# Design review: a minibinder against a Methanosarcinaceae DUF2551 protein

The binder covers a mostly helical surface of a DUF2551 domain-containing protein from Methanosarcinaceae, where a small hydrophobic patch is bordered by lysines and acidic residues. The binder is 90 residues long and meets this surface with its N-terminus and first two helices.

Target sequence: MSLKESIMSRLEQFIAADVTGYRKKFLGLFVKVKEFTVGQIHDLLSEEYQVTRNEVASMIGYIQSKVGILKSHKESYKTPTVYTVKDEYVSLINNCLKNVSAI

Starting binder sequence: GKLVNIILEFGDVMEELGVEQETQYKVLRYLAPEVAAIFKKGLTDKEIEKETQALVDNYIKKNAHLFKLESQAEESMRRMMQKVKEVMNQ

Folding the sequences together gives this model.
């Protein structure tokens, strides 16, 4: 199984476990904005969802460690960690999101 | 919610118009936190609509050079402002 096939499988499992549509929206934001901090994602999601900053951080950490589509960068100890969707997986993520929506 | 839907609709508008991917990232990276800030002001939906439309109008006009064609920037701005109206009146 190739790395892309493995990541596709993990994305499909991640979305399939989503009973509320929360994870799908989370991924949609990732691929459209591409670069974000925990605070930025929390600001966007907390309007609709009852989520804490720590809960958002835990989900981002899960996506980074278990799904493997994010990289992270910290410019200094005073600045928040910036998460970026890896370029090679943008199309794959979009395809996963379309497949769930379309049929 | 309305906030996330606005951001996703902005992305969809630019994708439908064939806006270059790098331009889409730059625009959304700017607009997403700014719209989120508007939603935090405790405003009515009508006030949020107007402020968000003004934000889009001002940003796209000032940054039309990011788009391959000025007409593409103008049409993106027009459709985004319409999407804000649609989302805020749901």
């Amino acid at each position: 199984m190739s790395l892309k096939e493995s990541i596709m499988s993990r994305l499909e499992q991640f979305i399939a476990a989503d009973v509320t549509g929360y994870r799908k929206k989370f991924l949609g934001l990732f691929v459209k904005v591409k670069e974000f901090t925990v605070g930025q994602i929390h600001d966007l999601l907390s309007e609709e969802y009852q989520v804490t900053r720590n809960e958002v951080a835990s989900m981002i950490g899960y996506i980074q460690s278990k799904v493997g589509i994010l990289k992270s960068h910290k410019e200094s100890y005073k600045t928040p960690t910036v998460y970026t969707v890896k370029d090679e997986y943008v199309s794959l993520i979009n395809n996963c999101l379309k497949n769930v929506s379309a049929i | 919610g309305k906030l996330v839907n606005i951001i996703l609709e902005f992305g969809d508008v630019m994708e439908e118009l064939g806006v270059e991917q790098e331009t889409q990232y730059k625009v959304l990276r700017y607009l997403a936190p700014e719209v989120a800030a508007i939603f935090k002001k405790g405003l009515t939906d009508k006030e949020i609509e107007k402020e968000t439309q003004a934000l889009v109008d001002n940003y796209i006009k000032k940054n039309a050079h990011l788009f391959k064609l000025e007409s593409q920037a103008e049409e993106s701005m027009r459709r985004m402002m319409q999407k804000v109206k649609e989302v805020m009146n749901q």

All structures and effects on binding here are computed predictions, not measurements. Each candidate adds one or more swaps to the working design, meaning the best design so far.

## Leu3 to Glu

Computed for Leu3 to Glu: much weaker binding to the target. Leu3, early in helix 1, rests against target Leu44 and Glu47, and the variant has no reliable bound arrangement. A carboxylate probably suits neither the hydrophobic neighbour nor the acidic one. Leu3 stays.

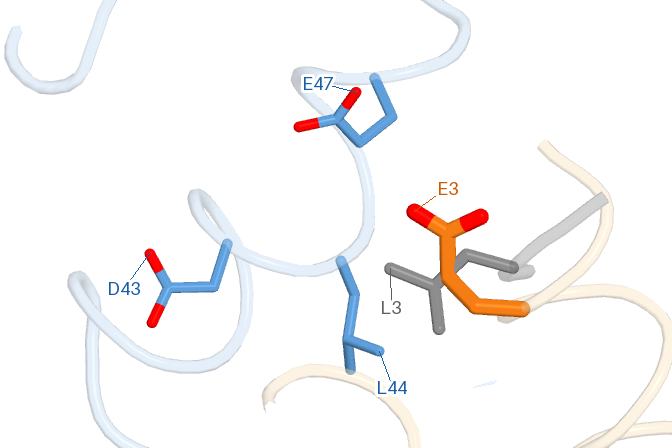
Binder Leu3 to Glu, with the old side chain in gray, the new one in orange, and target Asp43, Leu44 and Glu47 in blue. In every panel, a dashed line is a polar contact in that particular model; the text follows the consensus of the predictions, so the two can differ.

## Tyr25 to His, Leu28 to Ile and Ala32 to Thr

The candidate with Tyr25 to His, Leu28 to Ile and Ala32 to Thr is predicted to bind less avidly than the working design. All three lie in helix 2. His25 keeps the tyrosine's contact with target Lys34 but loses target Lys32. Ile28 touches target Val33 as well as Lys32, and Thr32 stays against target Leu44.

Elsewhere, binder Leu8 leaves target Lys32, and binder Lys40 loses its packing and salt bridge with target Asp43. Those losses may outweigh the new contact, though no single swap can be blamed. None is kept.

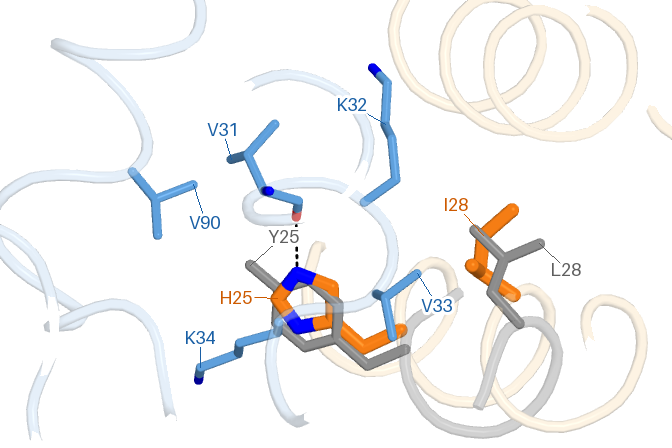
Binder Tyr25 to His and Leu28 to Ile, near target Lys32, Val33 and Lys34.

## Gly1 to Glu and Asp12 to Ile

When introduced together, Gly1 to Glu and Asp12 to Ile are expected to impair binding severely. The backbone of the terminal Gly1 hydrogen-bonds to target Glu48, and Asp12 in helix 1 forms a salt bridge with target Lys32. The variant cannot be placed on the target with confidence. Repulsion near target Glu48, loss of the salt bridge, or both could be responsible. The working design is unchanged.

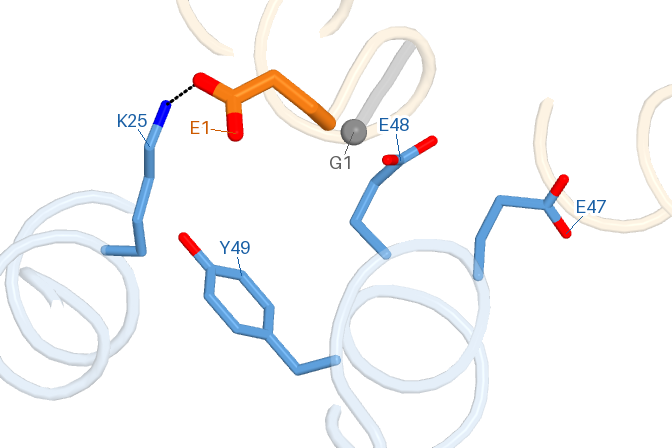
Binder Gly1 to Glu, with target Lys25, Glu47, Glu48 and Tyr49.

## Met14 to Leu and Leu69 to Ser

Swapped into the working design, Met14 to Leu and Leu69 to Ser boost predicted binding. Position 14 is in helix 1 and position 69 in a loop, and neither has a lasting contact with the target before or after. Binder Lys40 stops packing against target Asp43, which does not explain the gain. Both swaps are carried forward.

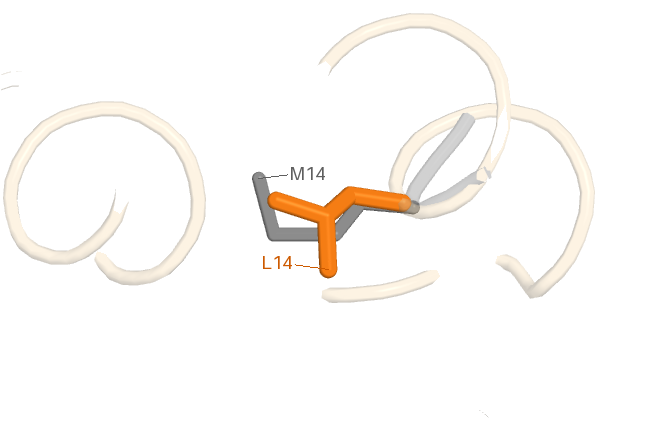
Binder Met14 to Leu, with no target residue near enough to draw.

## Asn5 to His, Asp12 to Lys and Leu28 to Arg

With Asn5 to His, Asp12 to Lys and Leu28 to Arg, the binder is predicted to underperform the working design by a wide margin. Beforehand, Asn5 grazes target Lys25, while Asp12 pairs with target Lys32 and Leu28 lies against it. No convincing complex emerges afterward. Two new positive charges around a target lysine are a plausible cause, although the histidine may also contribute. All three swaps are dropped.

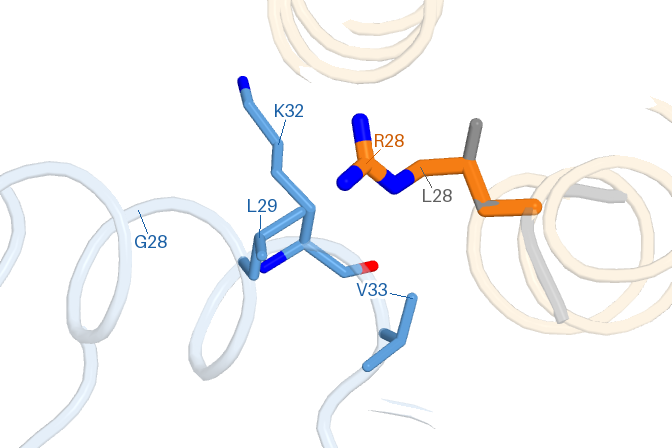
Binder Leu28 to Arg, overlaid on the earlier design's pose, with target Gly28, Leu29, Lys32 and Val33.

## Val4 to Ala, Lys46 to Ala and Ser71 to Gly

The binder is altered by Val4 to Ala, Lys46 to Ala and Ser71 to Gly, and its modelled grip tightens. Val4 in helix 1 touches target Lys25, Leu29 and Leu44, and alanine keeps the first two. Binder positions 46 and 71, in helices 3 and 4, make no stable target contact in either form.

Binder Lys2 and Leu3 gain backbone hydrogen bonds to target Glu47. Binder Leu28 reaches target Val33, while binder Arg29 loses its hydrogen bond to that residue's backbone. The smaller alanine may let helix 1 settle more closely, but its effect is not isolated. All three swaps join the working design.

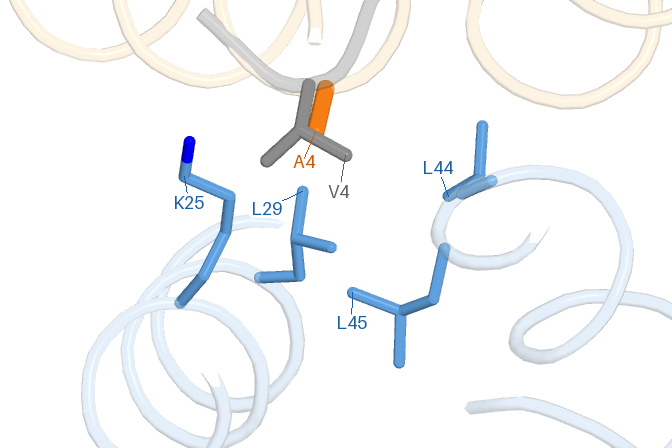
Binder Val4 to Ala, with target Lys25, Leu29, Leu44 and Leu45.

## Val84 to Thr

Weaker binding is computed for Val84 to Thr. Neither side chain at this helix 4 position holds a contact with the target, so the interface offers no explanation. A hydroxyl in place of a methyl might disturb the binder's own packing. Val84 stays.

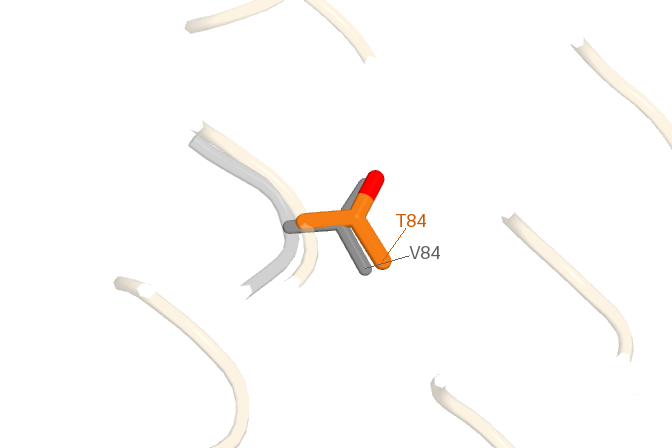
Binder Val84 to Thr, too far from the target for any of its residues to appear.

## Leu8 to Asp

The Leu8 to Asp variant is expected to bind far less avidly than the working design. From helix 1, Leu8 nestles among target Lys25, Gly28, Leu29 and Lys32. Aspartate trades this packing for salt bridges to both lysines and a backbone hydrogen bond with target Lys32, while binder Ala4 loses target Leu29. Charge pairing apparently cannot replace hydrophobic cover here, and Leu8 is retained.

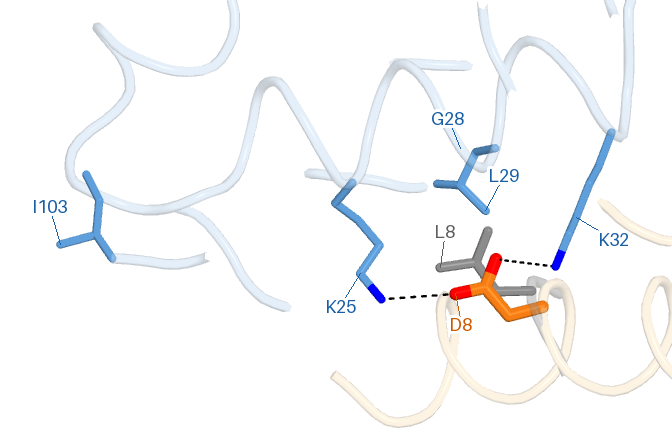
Binder Leu8 to Asp, with target Lys25, Gly28, Leu29 and Lys32.

## Arg29 to Gln

When introduced into this binder, Arg29 to Gln improves predicted binding. Arg29 in helix 2 lies against target Val33 and Glu35 and forms a salt bridge with the latter. Glutamine gives up the salt bridge, keeps the packing and hydrogen-bonds to the backbone of target Val33. Its shorter, neutral side chain seems to fit where the target helix runs into a loop. The swap is carried forward.

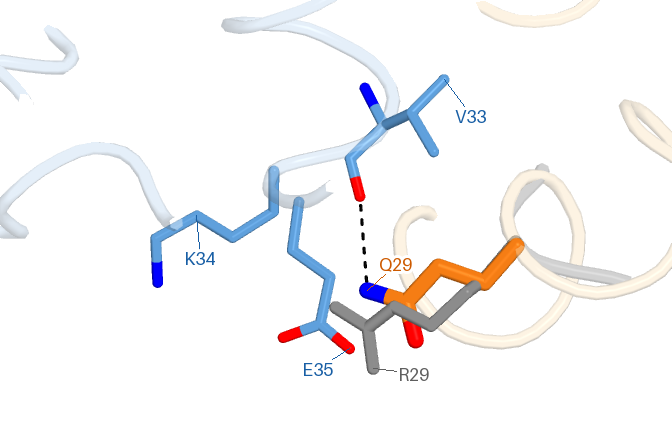
Binder Arg29 to Gln, with target Val33, Lys34 and Glu35.

## Gln29 to Asn

Placed in the working design, Gln29 to Asn sharply impairs modelled binding. Asparagine preserves the hydrogen bond to the backbone of target Val33 but, being one methylene shorter, loses the packing against target Val33 and Glu35. This suggests that the hydrogen bond alone is not enough. Gln29 remains.

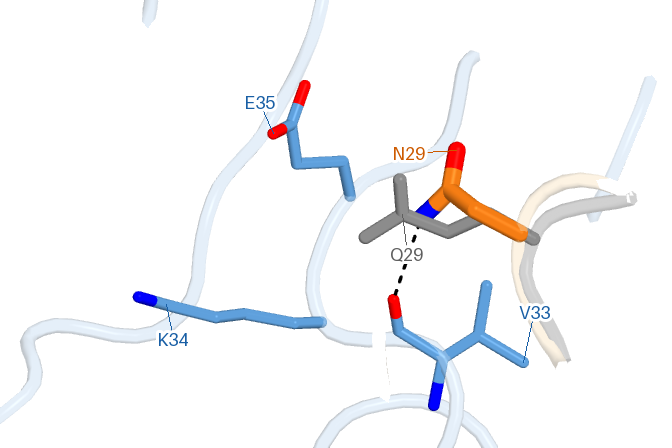
Binder Gln29 to Asn, with target Val33, Lys34 and Glu35.

## Asn5 to Gln, Gln21 to Leu and Tyr30 to Phe

Assessed with Asn5 to Gln, Gln21 to Leu and Tyr30 to Phe, the binder is predicted to fall far short of the working design. Asn5 in helix 1 hydrogen-bonds to target Lys25, whereas the longer glutamine finds no consistent partner. Binder Leu8 also loses target Lys32. These losses may account for the result, but the two helix 2 swaps could act indirectly, despite lacking firm target contacts before or after. None is adopted.

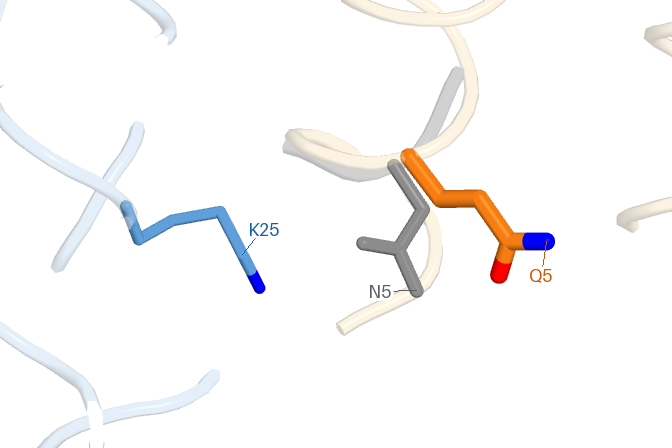
Binder Asn5 to Gln, beside target Lys25.

## Leu3 to Met, Tyr25 to Arg and Phe39 to Tyr

Leu3 to Met, Tyr25 to Arg and Phe39 to Tyr together greatly loosen the binder's computed grip. Met3 reproduces the leucine's contacts with target Leu44 and Glu47. Tyr39 in helix 2 stays against target Glu47 and adds a hydrogen bond to it. Arg25 keeps target Lys34 but loses target Lys32.

Binder Gln21 gains a hydrogen bond to target Lys34, and binder Gln29 loses its packing with target Val33. A positive charge replacing a ring between two lysines is a reasonable suspect, though it is not tested alone. The candidate is set aside.

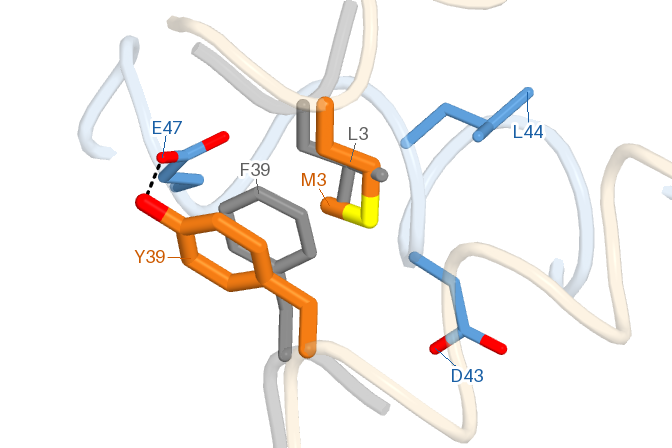
Binder Leu3 to Met and Phe39 to Tyr, with target Asp43, Leu44 and Glu47.

## Ala4 to Val and Gln29 to Arg

Computed for Ala4 to Val with Gln29 to Arg, both returns to starting residues: much weaker binding. Val4 keeps target Leu29 and exchanges target Lys25 for Leu44 and Leu45. Arg29 retains target Glu35 and the hydrogen bond to target Val33, but no longer packs against that valine.

Binder Leu3 also loses its backbone hydrogen bond to target Glu47, and binder Leu8 and Leu28 lose target Lys25 and Val33, respectively. The larger side chains may shift how both helices sit. Ala4 and Gln29 stay.

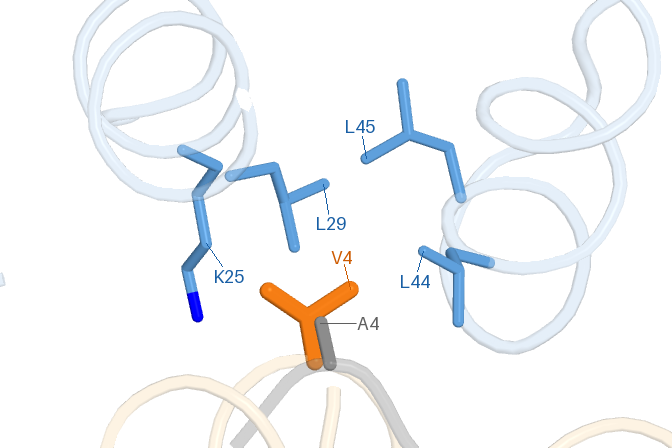
Binder Ala4 to Val, with target Lys25, Leu29, Leu44 and Leu45.

## Leu3 to Pro, Tyr25 to Phe and Ala32 to Leu

The candidate with Leu3 to Pro, Tyr25 to Phe and Ala32 to Leu is predicted to bind much less avidly than the working design. Pro3 keeps target Leu44 but loses both the packing and the backbone hydrogen bond with target Glu47, the latter consistent with proline's missing amide hydrogen. Phe25 still touches target Lys32 and Lys34, and Leu32 extends beyond target Leu44 to Val33 and Gln40.

Binder Ala4 and Ile7 gain target Leu44, while binder Leu28 loses target Val33 and binder Gln29 loses target Glu35. The added packing apparently fails to compensate. The three effects cannot be separated, and no swap is kept.

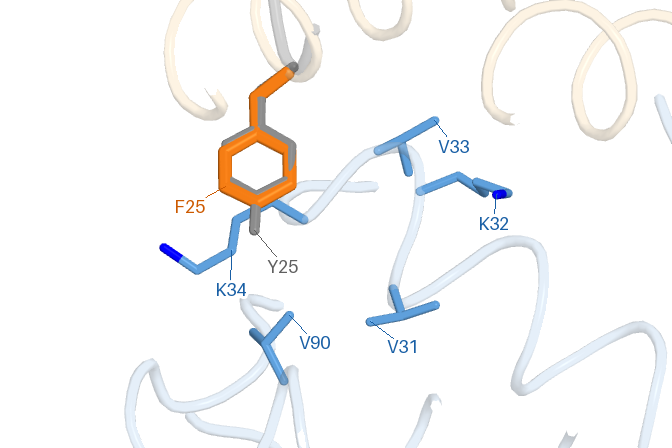
Binder Tyr25 to Phe, near target Lys32, Lys34 and Val90.

## Gly1 to Tyr and Tyr25 to Phe

Introduced as a pair, Gly1 to Tyr and Tyr25 to Phe are expected to impair binding greatly. Tyr1 leans on target Glu48 without the glycine's backbone hydrogen bond. Phe25 keeps target Lys32 and Lys34 and adds target Val90. The contacts point toward position 1, though removing the hydroxyl at position 25 may also matter. The working design stands.

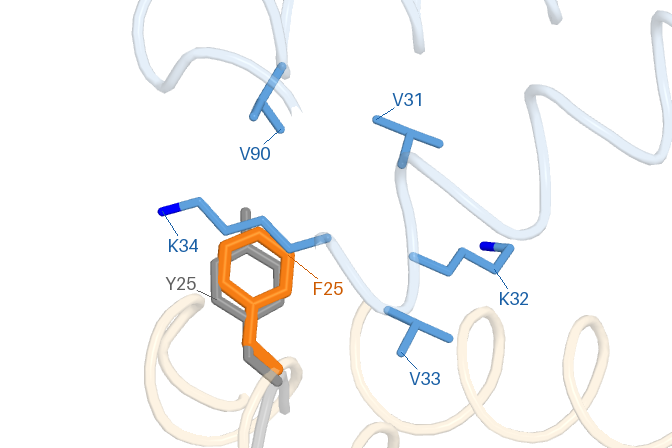
Binder Tyr25 to Phe, with target Val31, Lys32, Val33, Lys34 and Val90.

## Leu8 to Ala

Swapped into the working design, Leu8 to Ala strongly impairs predicted binding. Where leucine fills the space among target Lys25, Gly28, Leu29 and Lys32, alanine only brushes the last two. Together with the aspartate result, this suggests a need for nonpolar bulk over the target's glycine. Leu8 stays.

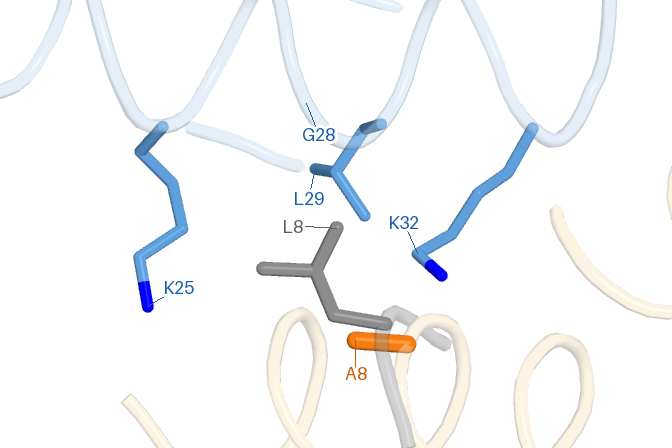
Binder Leu8 to Ala, with target Lys25, Gly28, Leu29 and Lys32.

## Gly1 to Thr and Tyr25 to Trp

With Gly1 to Thr and Tyr25 to Trp, the binder is computed to perform far below the working design. Thr1 touches target Glu48, and its backbone hydrogen bond moves from there to target Glu47. Trp25 keeps target Lys34, reaches target Val90 and hydrogen-bonds to the backbone of target Val31, but leaves target Lys32.

Binder Leu3, Leu8 and Leu28 lose packing with target Glu47, Lys32 and Val33, respectively. Either enlarged residue may be displacing the rest of the interface. Neither is retained.

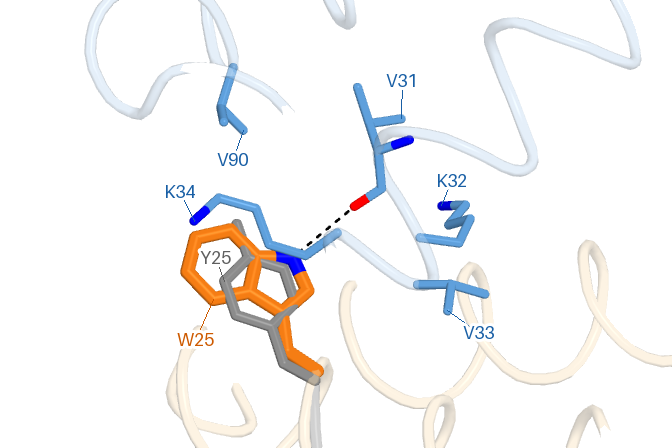
Binder Tyr25 to Trp, near target Val31, Lys32, Lys34 and Val90.

## Ala4 to Asn

The binder is altered by Ala4 to Asn, and its predicted grip loosens. Asparagine keeps the contacts with target Lys25 and Leu29 and adds hydrogen bonds to target Lys25 and Glu48, so the contacts alone do not explain the loss. Partly burying a larger, polar group may cost more than those bonds return. Ala4 remains.

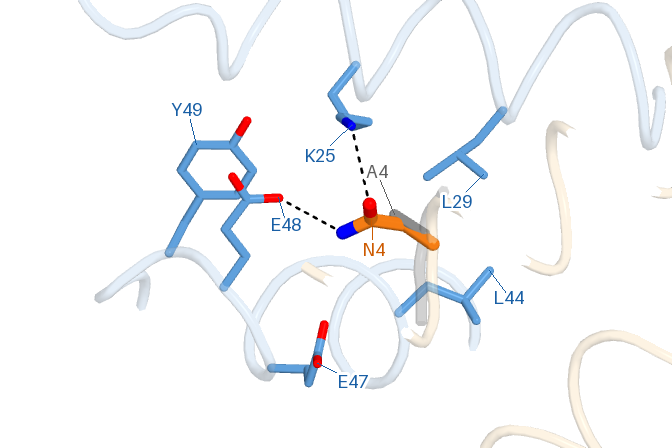
Binder Ala4 to Asn, near target Lys25, Leu29, Leu44 and Glu48.

## The resulting design

The best design overall is the one reached with Arg29 to Gln, which also carries Val4 to Ala, Met14 to Leu, Lys46 to Ala, Leu69 to Ser and Ser71 to Gly. It is predicted to bind far better than the starting binder, and its interface is modelled with confidence.

Final binder sequence: GKLANIILEFGDVLEELGVEQETQYKVLQYLAPEVAAIFKKGLTDAEIEKETQALVDNYIKKNAHLFKSEGQAEESMRRMMQKVKEVMNQ

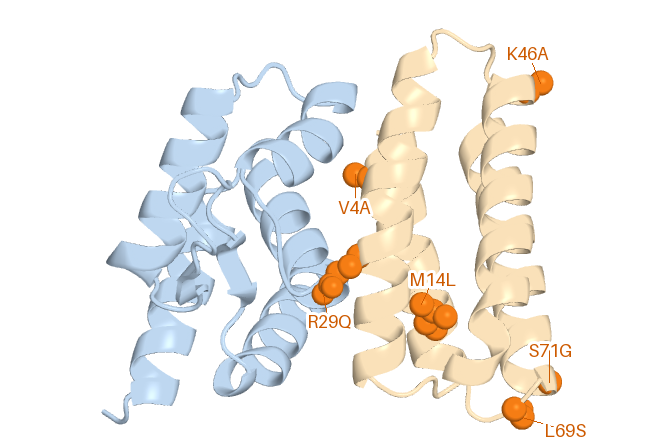
The whole final complex, with the target in pale blue, the binder in pale orange and side chains that differ from the start as orange spheres.

## What this target wants from a binder

Along helix 1, the predictions favor leucine at position 3 against target Leu44 and Glu47, a small alanine at position 4, and leucine at position 8 over target Gly28 and Leu29, with binder Ile7 alongside. Polar contacts surround these residues. The backbone of binder Gly1 to Leu3 bonds to target Glu47 and Glu48, binder Asn5 to target Lys25, and binder Asp12 pairs with target Lys32.

Along helix 2, they favor glutamine at position 29, which both bonds to and packs against target Val33. Binder Tyr25 and Leu28 cover target Lys32 to Lys34, while binder Ala32, Phe39 and Lys40 meet target Leu44, Glu47 and Asp43, respectively. Single swaps support the preferences at positions 3, 4, 8 and 29, whereas the rest depend on combined swaps or contacts alone.

The predictions argue against acids at positions 3 and 8, shorter side chains at 8 and 29, and a larger polar one at 4. Less directly, they discourage replacing Gly1 or Tyr25, putting proline at position 3, and facing target Lys32 with positive charge. Extra hydrogen bonds and salt bridges do not reliably improve modelled binding, especially when existing packing is lost, and swaps away from the interface can move it in either direction.